An antibody against an efflux transporter adaptor subunit

The binder covers a patch of beta strands and neighbouring loops where arginines, acidic residues and a few nonpolar side chains lie close together. The target is the periplasmic adaptor subunit of an efflux RND transporter from Chloroflexota, possibly just one domain of it. All structures and binding effects here are a model's plausible estimates, not measurements.

Target sequence: MNETTADKGFELGDLVRVTVELERKDDVLWLPPQALRVFDGRRFAVLQDGDTQRRIDVNVGIETPDRVEVEEGLEEGQTVIGQ

Starting antibody Fv: VH: QVQLQESGPGLVKPSETLSLTCTVSGYSIIRGDHWGWIRQPPGKGLEWIGSIDNRRKTTYNPSLKTRVTISVDTSKNQFSLKLSSVTAADTAVYYCARATDLLSPITGKFALTFDIWGQGTMVTVSS VL: QSALTQPPSASGSPGQSVTISCTGTSSDFGEDNAVSWYQQHPGKAPKLMIYENSTRLSGVPDRFSGSKSGNTASLTVSGLQAEDEADYYCSSEIGSGVFVFGGGTKLTVL

Predicted starting complex, target first:
């Protein structure tokens, strides 16, 4: 879990930012649902990339309450920011 | 570690089509970033030509729109520029670049900016 | 014609401060259009320095600062050093996925 005080403006009401490293399970890349963001028709994740945070559009497949299948946009080993 | 490299002919005849390819290494082009072309005539400023997003939607500089095509070849991890009906005014250094939505920790807003550039390739339009 | 106007040149002595302006005059450019700044040394590709008006990219020295008020953005280079001699371009996204660059400013360190 990585935190920075510099990120509090993005999620305005959030007290703590949480980071999650992406991994494959059963040959499927899974995204925690709290890391999938939807705004104005866009589905995206916020990637922690060294000292920067970047918005990355994603294509998703199966969505469950526990996890989201990522079809395109992200790769295993990348770190995303949860809400 | 992410590198972008332009390739293509350095000399193009007037009225023909300028064709360039940008090879991306160390990063998959199918990620959710944007991919753009910018040019710079000798001794002049930068001019954005166009970009393509991860959904294959293209946007073009209105002054060039009728002559420009940008495309992606995901199997080769490349994107390309074609500029038709060239004249001497199209002589320039051509750059490919990645545009990405960078978060400002100061404002909490994202800004789509060109954060990684190729080294550029000179294209001369001459008889 | 560029939608963003920059002075063609600027100069200062080592240790001084120089401000480069970037003014939009098109109806497509206003308060909500964030500005980015690029540095370009001779023979090199442009390098992103500042985005979202005032945010420095990691590794950019604190002596580079940006601001925007209304339709004018500014890049200030304080404590000028010889390596700051370069061309500087502002840029903005003025419609969904549509970009413009300023005409560029050649900064000379005297």
């Amino acid at each position: 879990m990585n935190e920075t005080t510099a990120d509090k403006g993005f999620e305005l009401g959030d007290l703590v930012r949480v980071t999650v490293e992406l991994e494959r399970k059963d040959d499927v890349l899974w995204l925690p649902p709290q890391a999938l963001r939807v705004f104005d028709g866009r589905r995206f994740a916020v990637l922690q990339d060294g000292d920067t945070q970047r918005r990355i559009d994603v294509n998703v497949g199966i969505e469950t309450p526990d996890r989201v299948e990522v079809e395109e946009g992200l790769e295993e080993g990348q770190t995303v920011i949860g809400q | 570690q992410v590198q972008l490299q332009e390739s293509g002919p350095g000399l193009v005849k007037p009225s023909e089509t300028l064709s360039l390819t940008c090879t991306v290494s160390g990063y998959s082009i199918i990620r959710g970033d944007h991919w753009g072309w910018i040019r710079q005539p000798p001794g002049k400023g930068l001019e954005w030509i166009g970009s393509i997003d991860n959904r294959r939607k293209t946007t073009y500089n209105p002054s060039l729109k009728t002559r420009v095509t940008i495309s992606v070849d995901t199997s080769k991890n490349q994107f390309s520029l074609k500029l038709s009906s060239v004249t001497a005014a199209d002589t320039a250094v051509y750059y490919c670049a990645r545009a990405t939505d960078l978060l400002s920790p100061i404002t909490g807003k994202f800004a789509l900016t060109f954060d990684i550039w190729g080294q550029g390739t000179m294209v001369t339009v001459s008889s | 014609q560029s939608a963003l106007t920059q002075p063609p040149s600027a100069s200062g002595s080592p240790g001084q401060s120089v401000t480069i302006s970037c003014t939009g005059t098109s109806s497509d450019f206003g308060e909500d259009n964030a500005v980015s700044w690029y540095q370009q040394h001779p023979g090199k590709a442009p390098k992103l320095m500042i985005y979202e008006n005032s945010t420095r990219l990691s590794g950019v020295p604190d002596r580079f600062s940006g601001s925007k008020s209304g339709n004018t953005a500014s890049l200030t280079v304080s404590g000028l050093q010889a390596e700051d001699e370069a061309d500087y371009y502002c840029s903005s996204e003025i419609g969904s996925g549509v970009f413009v660059f300023g005409g560029g400013t050649k900064l000379t360190v005297l």

Numbering runs sequentially along each chain. At the start, the heavy-chain CDR-H3 loop lies along the target strand carrying Q53, R54 and R55, while CDR-H1 reaches toward target G73 and E75. Each variant is compared with the parent sequence, the best design up to that point.

Q: What happens with heavy-chain R31->L and light-chain L57->Y?

A: Predicted binding is stronger, and this variant becomes the parent sequence. In CDR-H1, R31 lies against target G73, E75 and Q78, forming a salt bridge with E75. Leucine gives up that bridge and rests on G73, L74 and E75, a stretch that may accept nonpolar contact. In CDR-L2, tyrosine only grazes target T52, as leucine does. Either replacement could supply the gain.

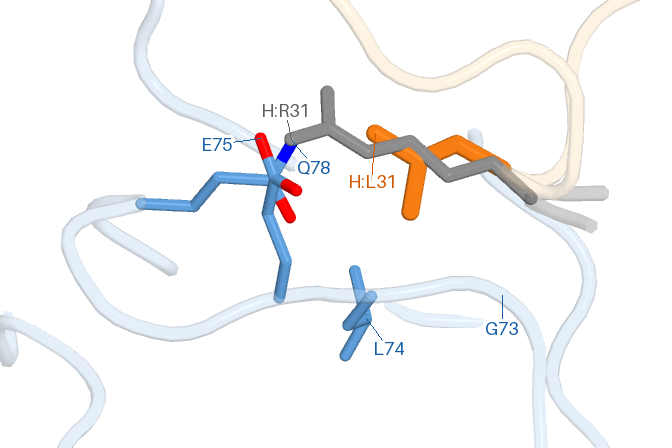
Heavy-chain R31->L beside target G73, L74, E75 and Q78, with the old side chain gray, the new one orange and the target blue. Here and below, any dashes link polar atoms that lie close in one sampled model; the text counts only contacts that most of the models share.

Q: How do heavy-chain N54->H and light-chain D32->Q fare?

A: Predicted binding is about the same, so the parent sequence stays. Histidine in CDR-H2 leans on target D57, which asparagine hardly reaches. CDR-L1 position 32 only brushes target T4 with either residue.

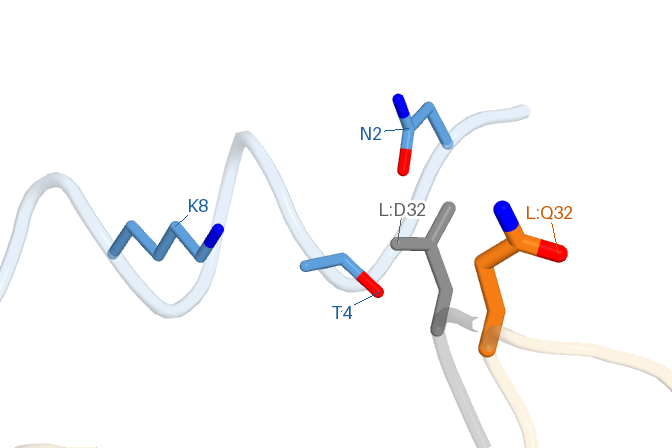
Light-chain D32->Q near target N2, T4 and K8.

Q: What about heavy-chain G32->R with L103->S?

A: Predicted binding is far weaker, and no reliable pose emerges. In the parent sequence, G32 makes a backbone hydrogen bond with target G73. L103 makes one with target Q53 and rests against Q53 and L12. Arginine may crowd CDR-H1 while serine removes nonpolar surface from CDR-H3, but neither explanation can be checked without a pose.

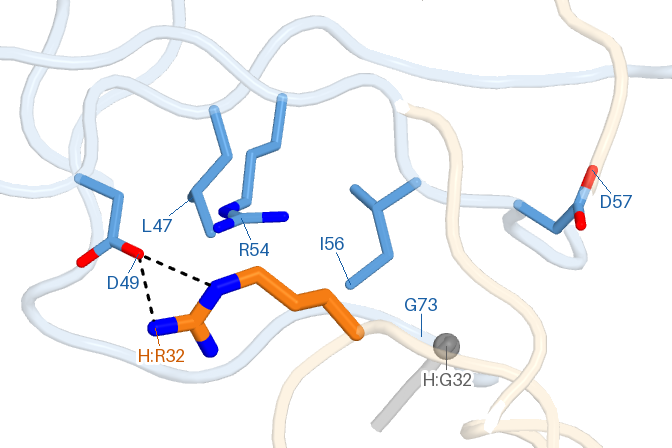
Heavy-chain G32->R near target R54, I56, D57 and G73.

Q: What follows from heavy-chain D101->E and K109->R in CDR-H3?

A: This pair gives stronger predicted binding and becomes the parent sequence. Like aspartate, E101 forms salt bridges with target R42 and R55 and bonds to the R55 backbone. Its extra length might suit those arginines, though it also nears the like-charged target D57. R109 loses the lysine's contact with target K8, and heavy-chain L103 leaves target L12. These contacts do not clearly explain the gain.

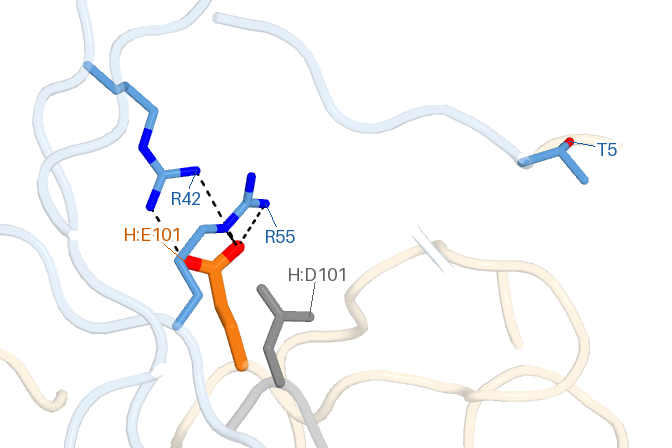
Heavy-chain D101->E with target R42 and R55.

Q: How does CDR-H3 respond to heavy-chain G108->L and F110->L?

A: Predicted binding is weaker. L108 finds target L12, where glycine has no lasting contact. F110 lies against target V46 and R55, whereas L110 meets F10 and R55 in a shifted pose. A flat ring may fit this spot better, or the loop may need glycine's flexibility.

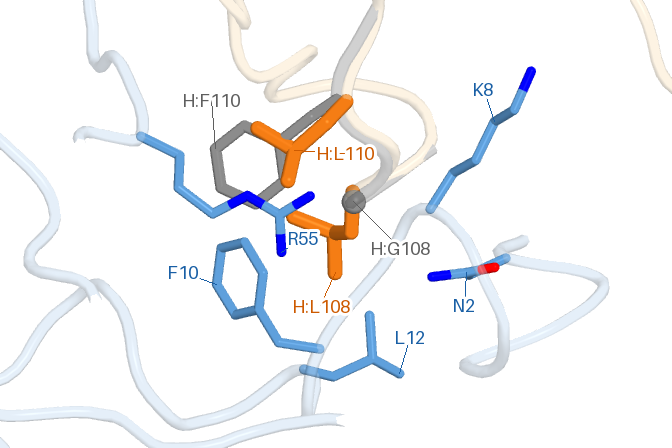
Heavy-chain F110->L and G108->L near target F10, L12 and R55, with the old binder laid onto the new pose.

Q: What do heavy-chain D33->G and light-chain S96->T do?

A: They leave predicted binding essentially unchanged and are not kept. Glycine removes CDR-H1's salt bridge with target R54, and heavy-chain Y27 loses its hydrogen bond there too. In CDR-L3, T96 bonds to the backbone of target E3, and other new contacts reach target T4 and T5. The gains may offset the losses, or both may matter little.

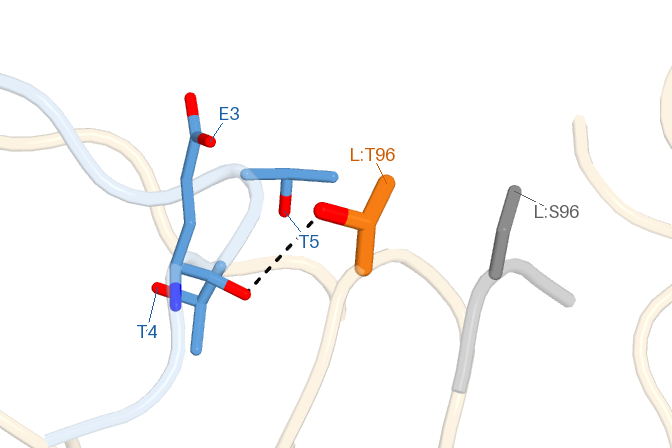
Light-chain S96->T beside target E3, T4 and T5.

Q: And heavy-chain G32->M with E101->Y?

A: The result is weaker predicted binding. Methionine touches target D57, E72 and G73 but lacks glycine's backbone bond to G73. Tyrosine keeps the backbone bond with target R55, yet cannot form salt bridges with it or R42. Heavy-chain R55 also approaches target R42, setting positive against positive. Losing the acid is a plausible cause, though position 32 may share the blame.

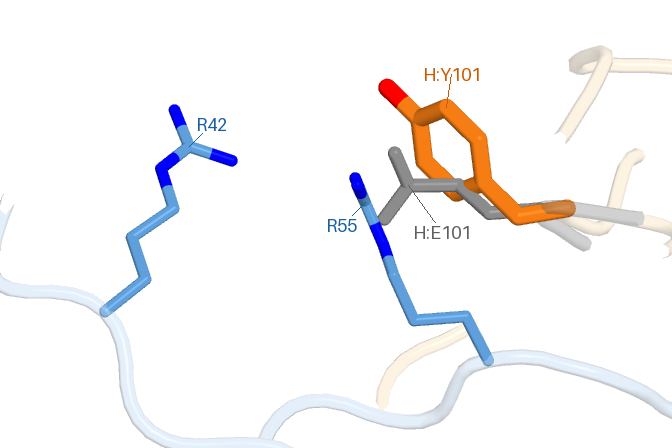
Heavy-chain E101->Y with target R42 and R55.

Q: What happens in CDR-H1 with heavy-chain Y27->F and L31->G?

A: Predicted binding holds level, and the parent sequence stands. Phenylalanine lacks the hydroxyl for bonding to target R54, and glycine gives up most of leucine's contact with the target G73 to E75 loop. Heavy-chain S28 now bonds to target E75, perhaps compensating. Neither original side chain looks indispensable.

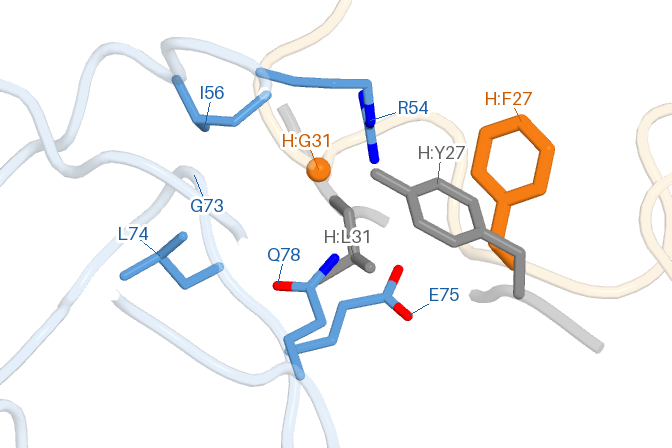
Heavy-chain L31->G and Y27->F near target R54, G73, L74 and E75.

Q: How about heavy-chain S28->N and F110->E?

A: Binding is predicted to be weaker. Position 28 hardly touches target E75 either way. E110 gains a salt bridge with target R55 but loses the ring's contact with V46. Since the leucine variant also loses V46, nonpolar contact there may be worth more than another charge pair.

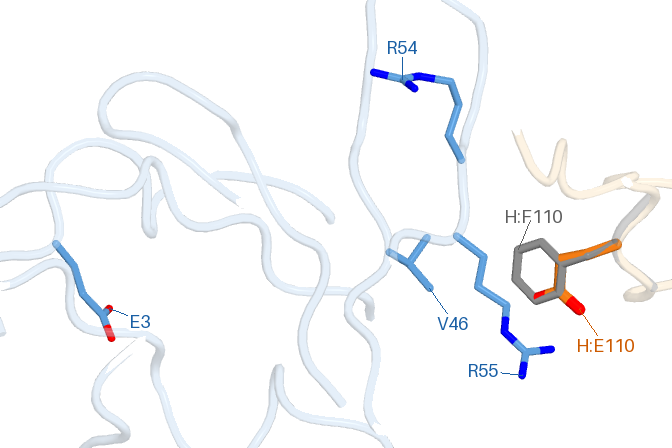
Heavy-chain F110->E near target V46, R54 and R55.

Q: What comes of heavy-chain L31->Y and P105->Y?

A: Predicted binding barely moves, so neither is adopted. Y31 covers target G73, L74 and E75 just as leucine does, and CDR-H3 position 105 stays clear of the target. Elsewhere, contacts appear with target T4, T5 and L12, while heavy-chain Y27 loses its bond to target R54.

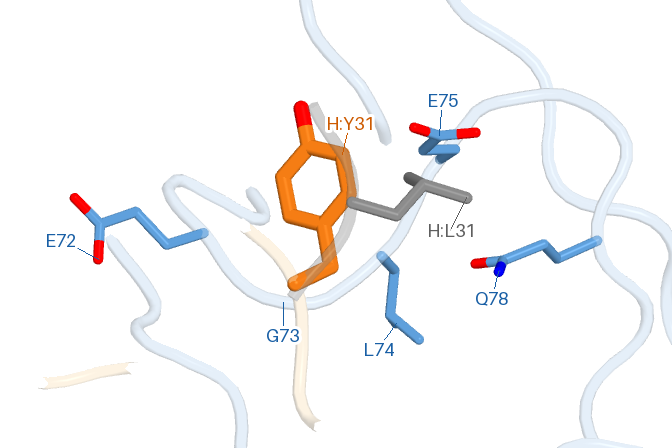
Heavy-chain L31->Y beside target G73, L74 and E75.

Q: What is the effect of heavy-chain T100->N with L103->S?

A: Predicted binding becomes much weaker. N100 keeps threonine's hydrogen bond and contact with target R54. S103 still holds target Q53 but loses leucine's contact with F10. The pose shifts, and heavy-chain D33 loses its salt bridge with target R54. Leucine may help seat the loop, although asparagine could contribute to the drop.

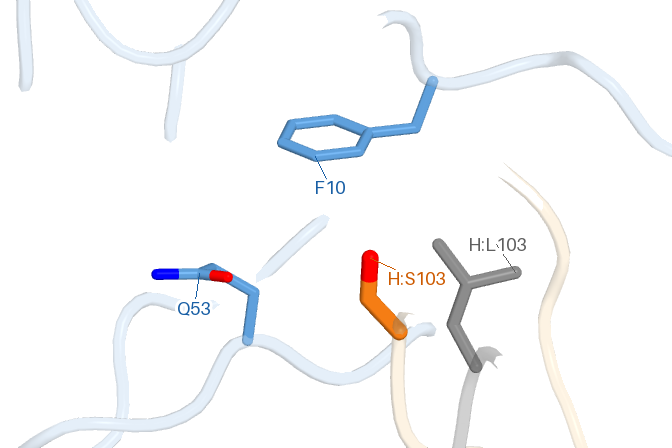
Heavy-chain L103->S with target F10 and Q53.

Q: How do heavy-chain N54->I and L102->Q compare?

A: They make predicted binding weaker. Isoleucine reaches target D57, N59 and E72, a polar setting for a nonpolar group. Q102 leaves target R54, where leucine rests, and only skims T52 and Q53. In the shifted pose, CDR-H1 gains backbone bonds, but heavy-chain T100 and light-chain S58 lose their bonds to target R54 and D51, respectively.

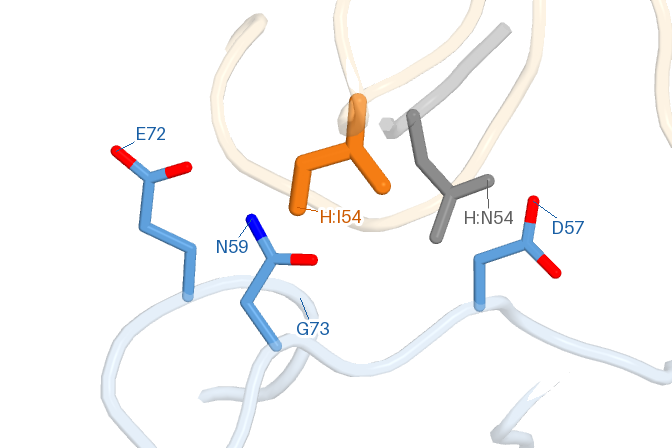
Heavy-chain N54->I near target D57, N59 and E72, with the old binder laid onto the new pose.

Q: What if heavy-chain N54->S accompanies L103->S?

A: Weaker binding is predicted. S54 remains at the fringe of target D57. S103 again keeps target Q53 and loses F10, and the pose shifts, bringing other CDR-H3 residues to target L12 and T5. Every variant with S103 loses ground, which implicates this replacement without isolating it.

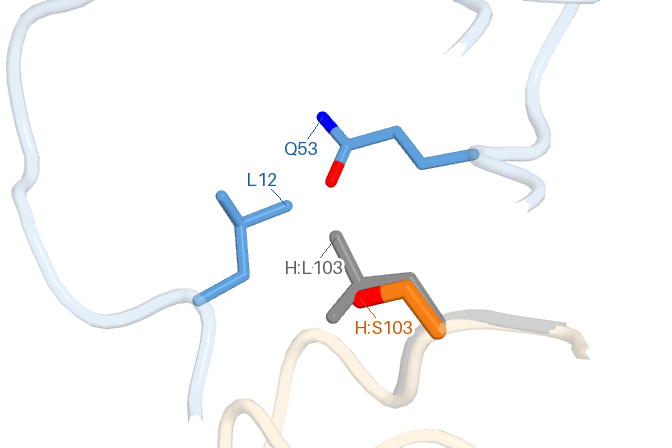
Heavy-chain L103->S near target L12 and Q53, with the old binder laid onto the new pose.

Q: What do heavy-chain L31->F and T100->G bring?

A: Predicted binding is comparable, and the parent sequence is retained. F31 covers the same target loop as leucine. G100 loses the hydrogen bond to target R54, while heavy-chain R98 now lies against R54 and forms a salt bridge with target D49. That rearrangement may make up for the missing threonine.

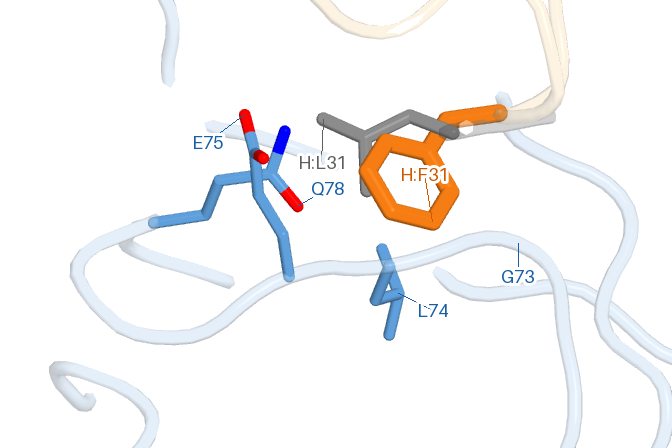
Heavy-chain L31->F beside target G73, L74 and E75.

Q: What about heavy-chain E101->D with L102->I?

A: Here predicted binding is weaker. Aspartate keeps the salt bridges to target R42 and R55. Isoleucine, which branches closer to the backbone than leucine, loses contact with target R54 and only brushes T52 and Q53. The shorter acid, the altered shape or both could be responsible.

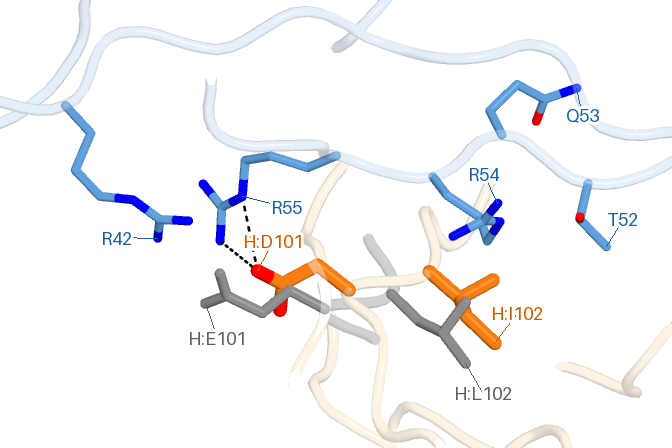
Heavy-chain E101->D and L102->I near target R42, Q53, R54 and R55.

Q: How do heavy-chain L102->N and light-chain S58->H fare?

A: Predicted binding is far weaker. The small, polar asparagine hardly reaches target Q53 and R54. In CDR-L2, histidine touches target D51 but lacks serine's hydrogen bond to it. A new backbone bond between heavy-chain I30 and target G73 does not appear to compensate.

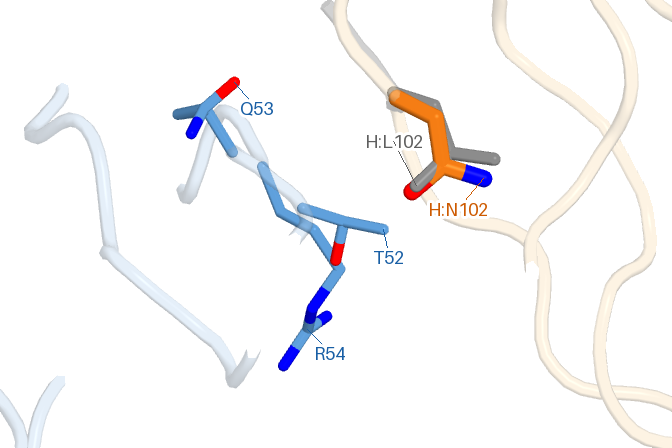
Heavy-chain L102->N near target T52, Q53 and R54.

The best design overall carries heavy-chain R31->L, D101->E and K109->R, plus light-chain L57->Y. Its predicted binding is far stronger than the starting antibody's, with moderate confidence in the modelled interface.

Final sequence: VH: QVQLQESGPGLVKPSETLSLTCTVSGYSIILGDHWGWIRQPPGKGLEWIGSIDNRRKTTYNPSLKTRVTISVDTSKNQFSLKLSSVTAADTAVYYCARATELLSPITGRFALTFDIWGQGTMVTVSS VL: QSALTQPPSASGSPGQSVTISCTGTSSDFGEDNAVSWYQQHPGKAPKLMIYENSTRYSGVPDRFSGSKSGNTASLTVSGLQAEDEADYYCSSEIGSGVFVFGGGTKLTVL

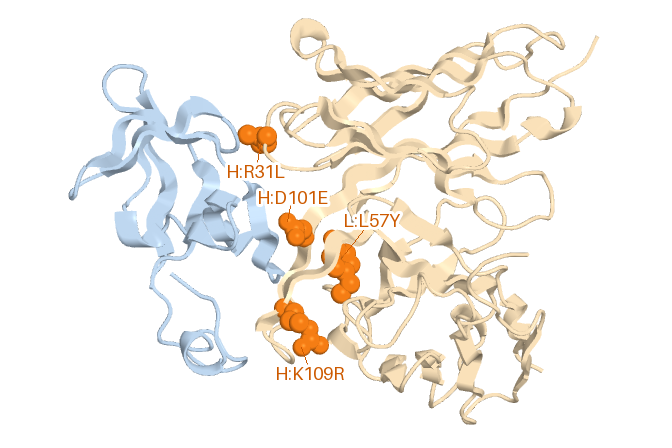
The final complex, with the target pale blue, the binder pale orange and side chains that differ from the start as orange spheres.

The predictions favor a CDR-H3 that follows the target's Q53 to R55 strand, with backbone bonds from heavy-chain positions 101 and 103. They favor an acid at heavy-chain 101, probably glutamate, facing target R42 and R55. Around it, they prefer leucine at 102 against target R54, leucine at 103 against target F10 and Q53, and phenylalanine at 110 against target V46 and R55. Heavy-chain G32 and light-chain S58 also seem worth keeping for their bonds to target G73 and D51. Because replacements come in pairs, each preference is an inference.

Heavy-chain position 31 appears permissive, accepting glycine, leucine or an aromatic ring. Individual polar contacts to target R54 from heavy-chain 27, 33 and 100 look replaceable. The changes to avoid are bulk at heavy-chain 32, a lost charge at 101, polar residues at 102, 103 or 110, and even similar nonpolar residues that let go of target R54 or V46.